A tryptophan sits in a loop of the nickel-type superoxide dismutase maturation protease from a Candidatus Saccharibacteria bacterium, followed directly by a proline and an isoleucine. This protease is our target, and the binder facing that greasy stretch is a nanobody of 115 residues. Every structure and binding outcome here is a computational prediction, and none comes from an experiment.

The target's sequence: MKKMLYIRRVVGKSMWPILDPEQVVLVMRKRRYREEDVVVILHDGKEKIKRIREEHRGRFDMRGDNPARSTDSRHFGLIEKSDIIGKVIWPRV

The starting nanobody: EVQLVESGGGLVQTGDSLRLSCAASGSGFPITAAAWFRQAPGKQRELVARVEKDGSTYYADFAKVRFTISRDTAKQTVYLQMSSLRPEDTAVYYCAVKIFFSVYWGQGTQVTVSS

Folding the sequences together gives this model.
């Protein structure tokens, strides 16, 4: 059975200043993800936290809120829905 | 319910100064951190400046010399002082304030800098 709820700790500064390093977030698996959702993705065997800038027919352009410290879709292209672990549902972002 | 009121934007000429304000109300907790972002048409929203709860600040390279972020904790208000404005500073400016663990976004205020 797939888990629906996860607790995660923010690593790095890609979402700074919206999420601080070491900050705890709650993440929920969703059937759909929308623009401006902050999500955890699986990329290169690692979990990364990003904001959805745009959706293009089920594929997602991911961006960190801190472009200078973010490796995101500017570097690795669009992300498939199946690679999204879930949406940050707490705290408000 | 937290409410943010942004003000201070408008149309100005190259070289002018503007002060943006972002006032938070409806919370019993103080602002612990705040930031300003901007978004020009067709571009990604980008960080302009942030102030931490300890008072330390961060500025994007384009803002480092010309812009100052500050806050008035008694008024629950965050400011962005912009000087020596240029046409490339034209954008919608958004404040983001952290209260407790949550971030609240303003609706944005337009700044337009003409030649």
């Amino acid at each position: 059975m797939k888990k629906m709820l996860y607790i995660r700790r923010v690593v790095g500064k890609s979402m700074w200043p919206i999420l601080d390093p070491e900050q705890v977030v709650l993440v929920m698996r969703k059937r759909r993800y929308r623009e401006e959702d902050v999500v955890v993705i699986l990329h290169d065997g690692k979990e990364k936290i990003k904001r959805i800038r745009e959706e293009h027919r089920g594929r997602f352009d991911m961006r960190g809120d801190n472009p200078a410290r973010s490796t995101d879709s500017r570097h690795f292209g669009l992300i498939e829905k199946s690679d999204i672990i879930g949406k940050v549902i707490w705290p408000r972002v | 319910e937290v409410q943010l009121v942004e003000s201070g934007g408008g149309l100005v000429q190259t070289g002018d100064s503007l002060r943006l304000s972002c006032a938070a109300s409806g919370s019993g907790f103080p602002i612990t951190a705040a930031a300003w972002f901007r978004q020009a048409p067709g571009k990604q929203r980008e960080l302009v400046a942030r102030v931490e709860k300890d008072g330390s600040t961060y500025y994007a390279d384009f803002a480092k010399v010309r812009f100052t972020i500050s806050r008035d904790t008694a008024k629950q208000t965050v400011y962005l002082q912009m000087s020596s404005l240029r046409p490339e500073d034209t954008a919608v400016y958004y404040c983001a304030v952290k209260i407790f663990f949550s971030v609240y976004w303003g609706q944005g205020t337009q700044v337009t800098v003409s030649s």

Residues are numbered straight along each chain, without an antibody numbering scheme. The binder's framework residues F37, L47 and W105 gather around that target loop, W16, P17 and I18, along with R50, E52 and Y58 from CDR2. Binder R50 and K98 form salt bridges with target D20, while CDR3 runs along the target's tail from W90 to R92. Each step makes replacements in the template, meaning the best design so far.

Does F101->L, in CDR3, leave the target bound more firmly than the template does? No, just as firmly, by prediction. The phenylalanine rests against target W90 and P91, and leucine keeps both contacts while adding a hydrogen bond from its backbone to target Q23. An aromatic ring seems optional here. With no gain, the template keeps F101.

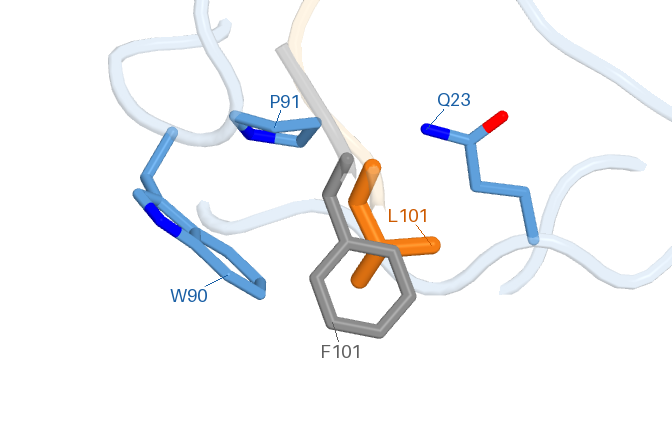
F101->L beside target Q23, W90 and P91, with the old side chain in gray, the new one in orange and target residues in blue. Only one of the repeated predictions is pictured each time, with dashes for its possible hydrogen bonds; a bond that most other predictions lack is treated as absent in the text.

Is binding gained or reduced with Y58->F, in CDR2? Neither; predicted binding is about the same, and Y58 stays. Both rings lie against target W16. The replacement removes only a hydroxyl, which evidently adds little to this contact.

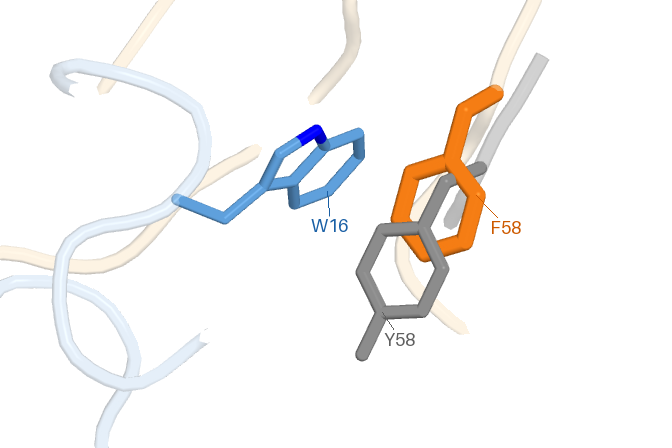
Y58->F next to target W16.

Does F101->N improve the fit to the target? No, modelled binding is essentially unchanged. The small, polar asparagine still touches target P91 but gives up W90. Elsewhere, binder R45 no longer sits close to the like charge of target R51. These shifts may offset each other, or both may be minor, and the template stays as it is.

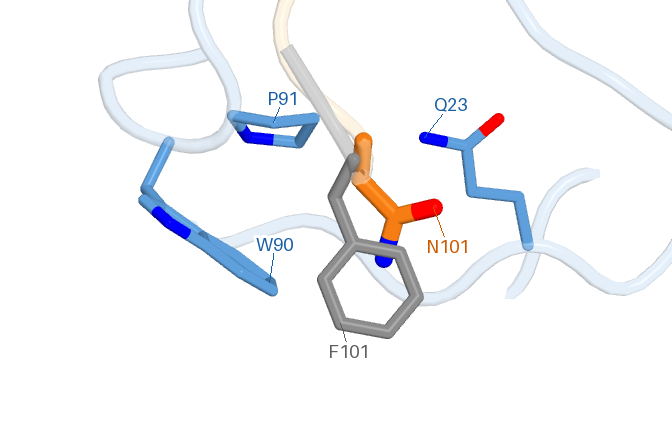
F101->N with target Q23, W90 and P91.

Is the target held more firmly after F101->Y? No, it is predicted to be held about as firmly. Tyrosine covers target W90 and P91 just as phenylalanine does. With aliphatic, polar and aromatic side chains all faring alike, position 101 looks tolerant, and F101 remains.

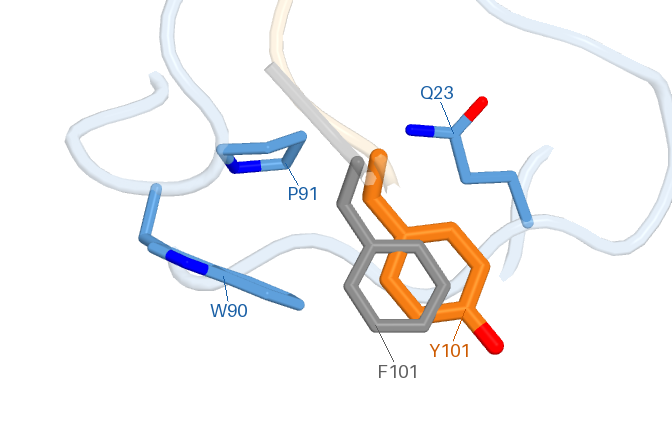
F101->Y with target Q23, W90 and P91.

Do we gain or lose binding with Y104->A, in CDR3? We lose it: the prediction is worse, and Y104 stays. The tyrosine lies against target R92, whose long side chain and flat charged tip make a good partner for a ring. The variant cannot be placed reliably on the target, so its contacts are unknown, but alanine is probably too short to supply that surface.

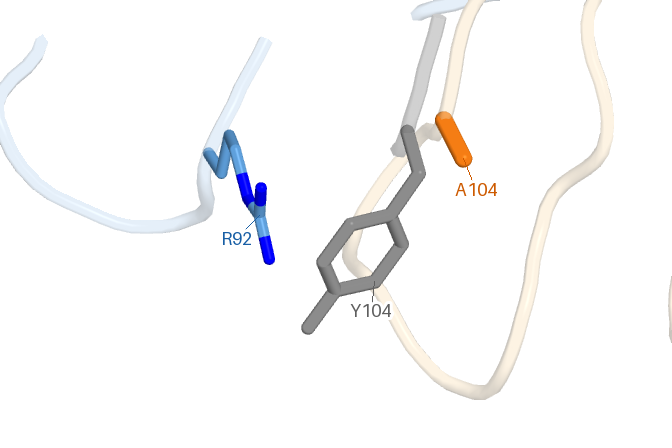
Y104->A beside target R92.

Does K98->Y, also in CDR3, make the two surfaces more complementary? No, computed binding holds level, and K98 is kept. Besides its salt bridge with target D20, the lysine hydrogen-bonds to target Q23 and the backbone of I18. Tyrosine trades all this for a hydrogen bond to the backbone of target P17, and binder R50 loses its contact with target W16. The contacts don't fully explain why this costs so little, but a charge at 98 is apparently not essential.

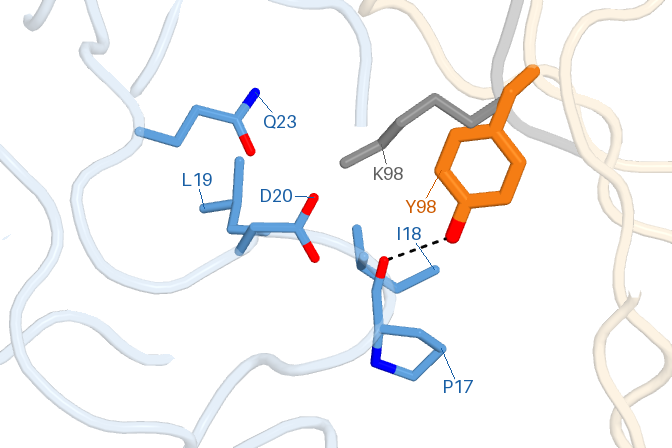
K98->Y among target P17, I18, L19, D20 and Q23.

Would R50->Y, in CDR2, give a firmer hold than the template has? No, the predicted hold is weaker, and the replacement is dropped. Arginine lies along target W16 and P17, hydrogen-bonds to the P17 backbone and pairs with D20. The tyrosine variant has no dependable modelled position. A stiff, neutral ring may be a poor substitute for a flexible chain with a positive tip.

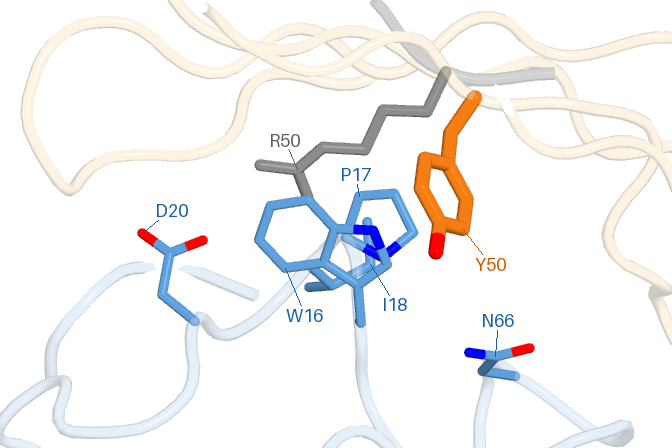
R50->Y with target W16, P17, I18, D20 and N66.

Is binding gained or reduced with Y104->R? Neither, in the model, so Y104 remains. Arginine lies against target R92 as the tyrosine does, although this brings two positive charges together. Taken with the alanine result, this suggests that position 104 needs a side chain large enough to reach R92, aromatic or otherwise.

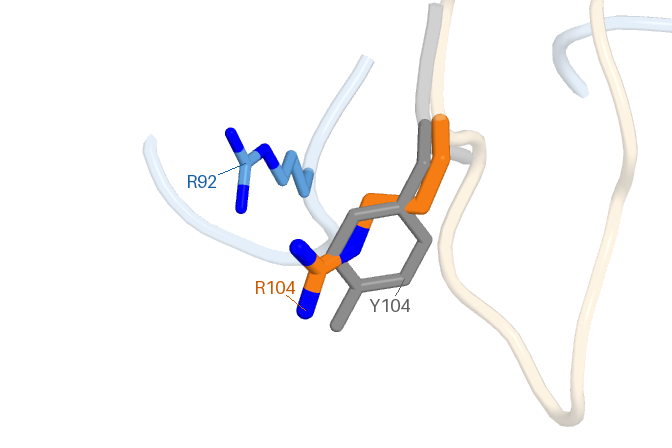
Y104->R beside target R92.

Does V103->F, in CDR3, improve the fit at the interface? No, expected binding is about the same. Valine touches target I18 and shares a backbone-to-backbone hydrogen bond with target R92. Phenylalanine keeps both and also reaches target P17, but binder K98 loses its hydrogen bond to the I18 backbone. The gain and loss may cancel, and the template keeps V103.

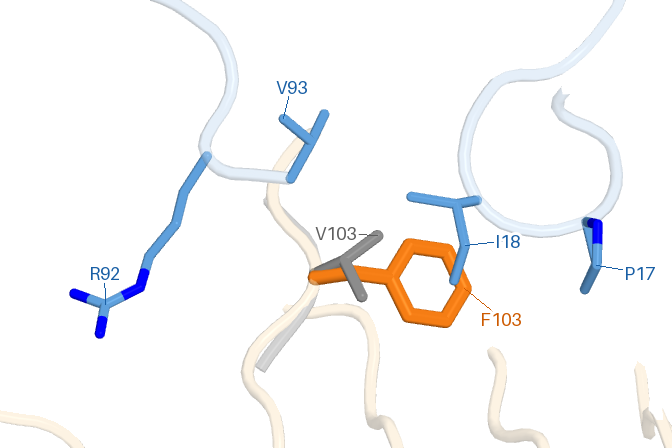
V103->F with target P17, I18, R92 and V93.

Does R50->E leave the target more tightly bound? No, far less tightly, by prediction, and R50 stays. No trustworthy complex emerges for the variant. The likely trouble is charge: where arginine forms a salt bridge with target D20, glutamate would repel it, and it also has less hydrocarbon to lay against target W16 and P17.

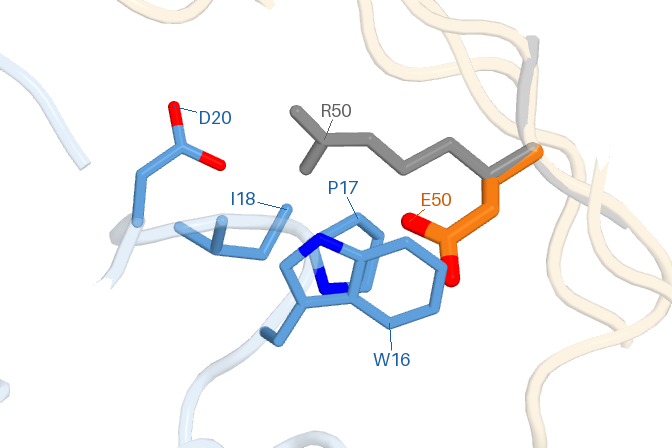
R50->E, laid onto the template's pose, with target W16, P17, I18 and D20.

Does binding rise or fall when K98->L and S102->Y are made together in CDR3? It falls steeply in the prediction, and neither is kept. Leucine cannot reproduce the lysine's polar bonds to target I18, D20 and Q23. Tyrosine is much bulkier than the serine, which nestles against target R92 and hydrogen-bonds to its backbone. The variant's placement is uncertain, and either replacement, or both, could be responsible.

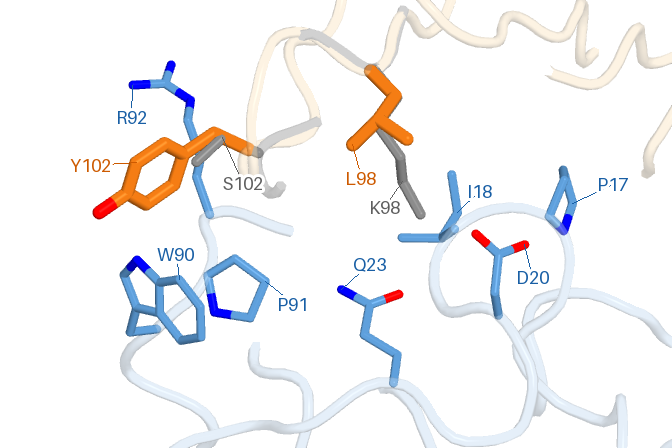
K98->L and S102->Y, laid onto the template's pose, with target residues including I18, D20, Q23 and R92.

Do K98->G and S102->P together make a better match to the target? No, modelled binding is far worse, and the template is unchanged. Glycine removes the side chain that reaches target D20 and Q23, while proline restricts the backbone beside target R92 and has no hydrogen bond donor. The pair might distort CDR3, but there is no reliable structure to check, and their effects can't be separated.

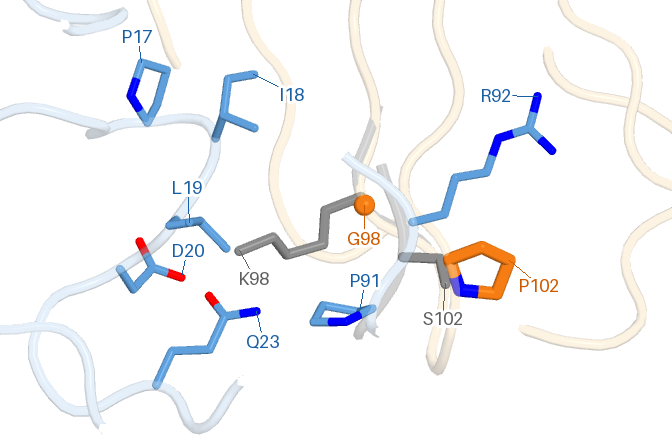
K98->G and S102->P, laid onto the template's pose, with target residues including I18, D20, Q23 and R92.

Is the grip any firmer with R50->F plus S102->T? No, it is predicted to be far weaker, and both are discarded. Phenylalanine cannot make the arginine's bonds to target D20 and the P17 backbone, and threonine adds a branch next to target R92. The model finds no convincing arrangement. The earlier tyrosine result casts suspicion on a ring at 50, though the threonine may contribute too.

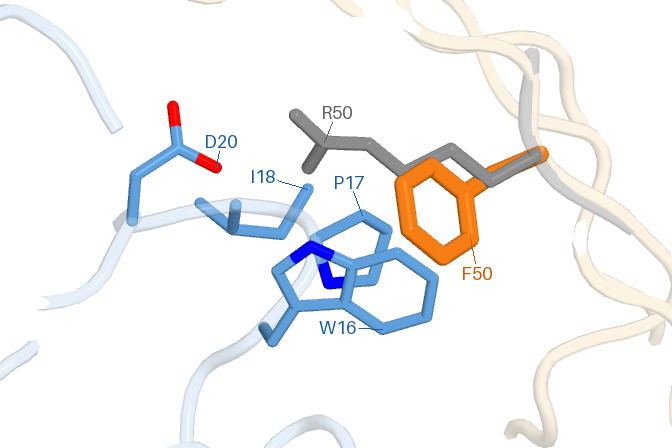
R50->F, laid onto the template's pose, with target W16, P17, I18 and D20.

Is binding gained or reduced with S102->N? Gained, by prediction, and N102 enters the template. Like serine, asparagine sits against target R92 and hydrogen-bonds to its backbone. The new contact appears elsewhere, between binder framework residue Q44 and target P67. The longer polar side chain may let the nanobody settle a little differently, but the local contacts don't explain the gain.

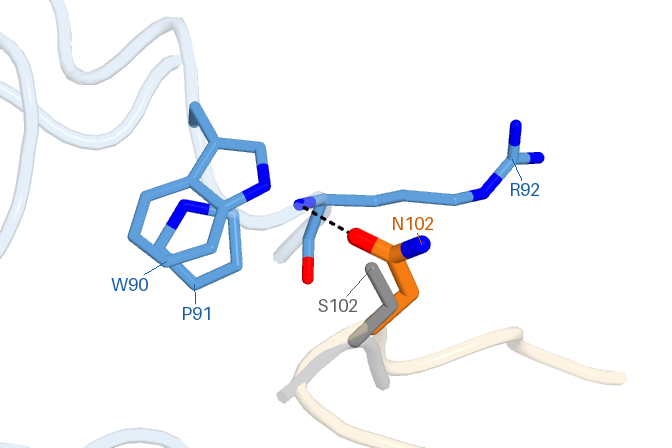
S102->N beside target W90, P91 and R92.

Does A33->W, in CDR1, improve complementarity with the target? Yes, computed binding improves, and W33 joins N102 in the template. Alanine makes no lasting contact, whereas tryptophan spreads over target P17 and I18. Covering these nonpolar side chains with a broad ring is a plausible source of the gain. Meanwhile, the backbone of binder G42 picks up a hydrogen bond to target R53, and binder F101 slips off target P91.

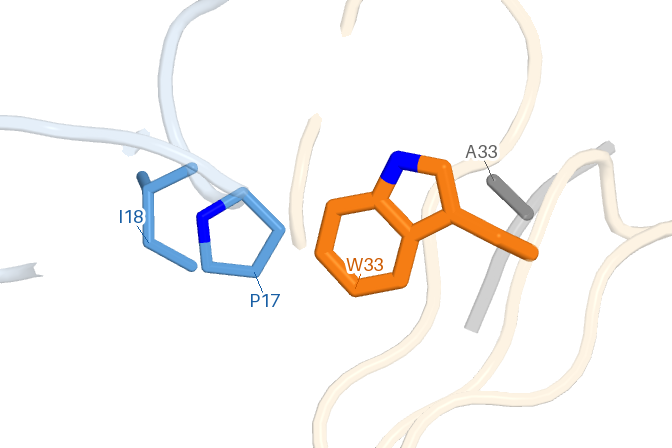
A33->W with target P17 and I18.

Does N102->Y hold the target more firmly than this new template does? No, far less firmly in the model, so N102 stays. Asparagine fits against target R92 and bonds to its backbone, while the tyrosine variant cannot be positioned with any certainty. This time tyrosine at 102 is the only change, which suggests that the spot has too little room for a large ring.

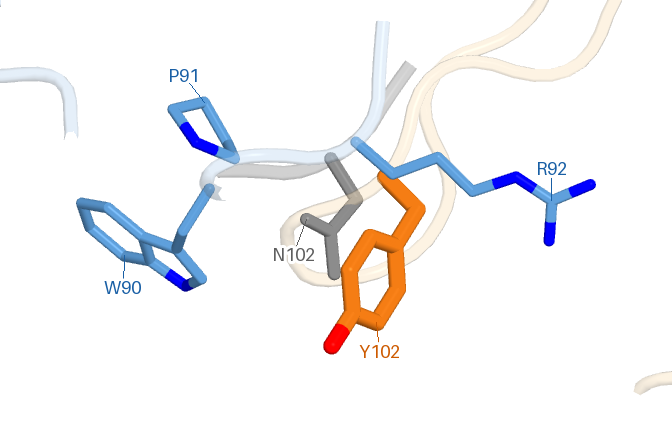
N102->Y beside target W90, P91 and R92.

Do we gain or lose binding with W33->Y? Predicted binding is reduced, and W33 is retained. Tyrosine still touches target P17 and hydrogen-bonds to the backbones of P17 and I18, and binder Q44 gains a hydrogen bond to target R63. However, the tryptophan's packing against I18 is gone. Nonpolar coverage seems to be worth more here than extra hydrogen bonds, whose partners must first give up their bonds to water.

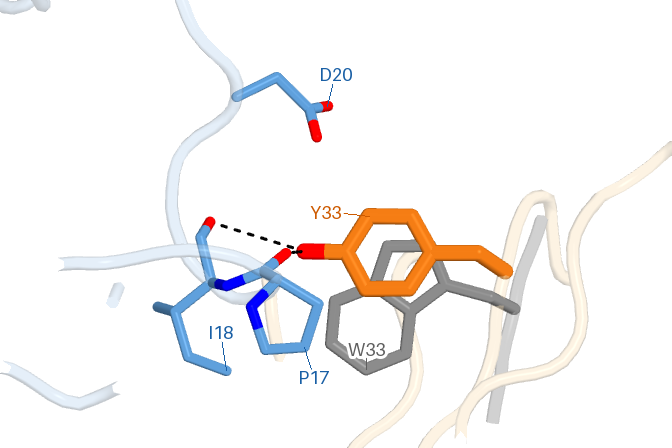
W33->Y with target P17, I18 and D20.

Do R50->K and E52->A, both in CDR2, improve the fit? Yes, modelled binding improves, and both go into the template. By this point R50 only lies against target W16 and P17, without its original polar bonds, and lysine does the same. E52 no longer has its hydrogen bond to target W16, and alanine makes no persistent contact either. The contacts therefore don't explain the gain, and neither replacement can be credited alone.

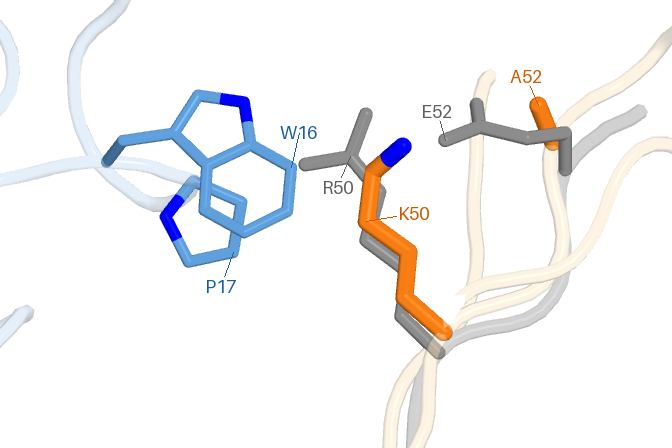
R50->K and E52->A with target W16 and P17.

Does K98->R leave the target bound more firmly? No, just as firmly, as far as the prediction can tell. In the current template the lysine's remaining contact is its salt bridge with target D20, and arginine makes the same one. Either positive group seems to serve, and K98 stays.

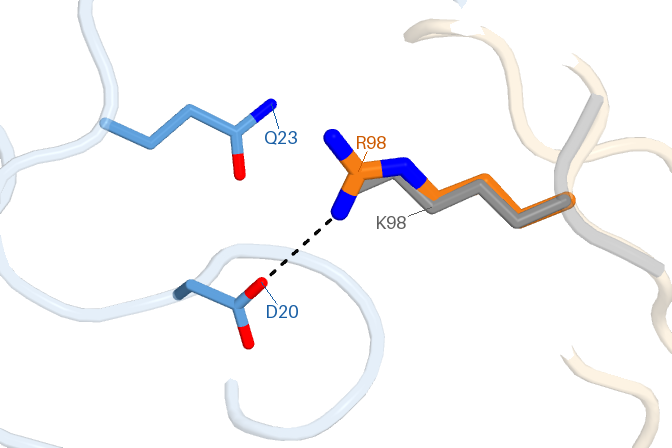
K98->R beside target D20 and Q23.

The best design overall carries A33->W, R50->K, E52->A and S102->N. It is predicted to bind far better than the starting nanobody, and its interface is modelled with confidence.

Its sequence: EVQLVESGGGLVQTGDSLRLSCAASGSGFPITWAAWFRQAPGKQRELVAKVAKDGSTYYADFAKVRFTISRDTAKQTVYLQMSSLRPEDTAVYYCAVKIFFNVYWGQGTQVTVSS

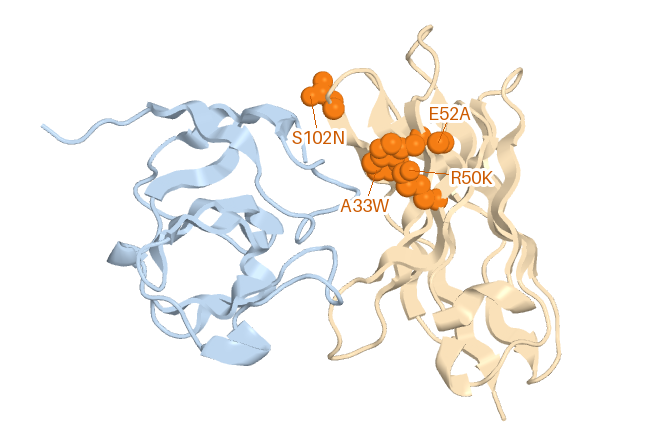
The whole final complex, with the target in pale blue, the binder in pale orange and the side chains that differ from the start as orange spheres.

So what does this target want from a binder? The predictions favor broad nonpolar cover over its W16, P17 and I18 loop. At binder position 33, tryptophan does better than alanine or tyrosine. At 50 they favor a long, flexible, positive side chain, with lysine alongside alanine at 52 the best combination tried, and at 58 tyrosine and phenylalanine serve equally. Binder F37, L47 and W105 complete the cover, while G42, Q44 and R45 reach target R53, R63 and E36 respectively, though none of these framework positions is varied here.

In CDR3, the predictions favor a compact polar residue at 102, best of all asparagine, bonded to the backbone of target R92, and a large side chain such as tyrosine or arginine at 104 to lie against that same residue. Position 103 keeps its backbone bond to R92 with either valine or phenylalanine, and 101 accepts varied chemistry. At 98, lysine or arginine pairs with target D20, and a hydrogen-bonding tyrosine is tolerated in the starting design.

The changes to avoid, on these predictions, are a negative charge or an aromatic ring at 50, tyrosine at 102 and a cut to alanine at 104. The same goes for the paired replacements that put leucine or glycine at 98 while bringing bulk or a proline to 102.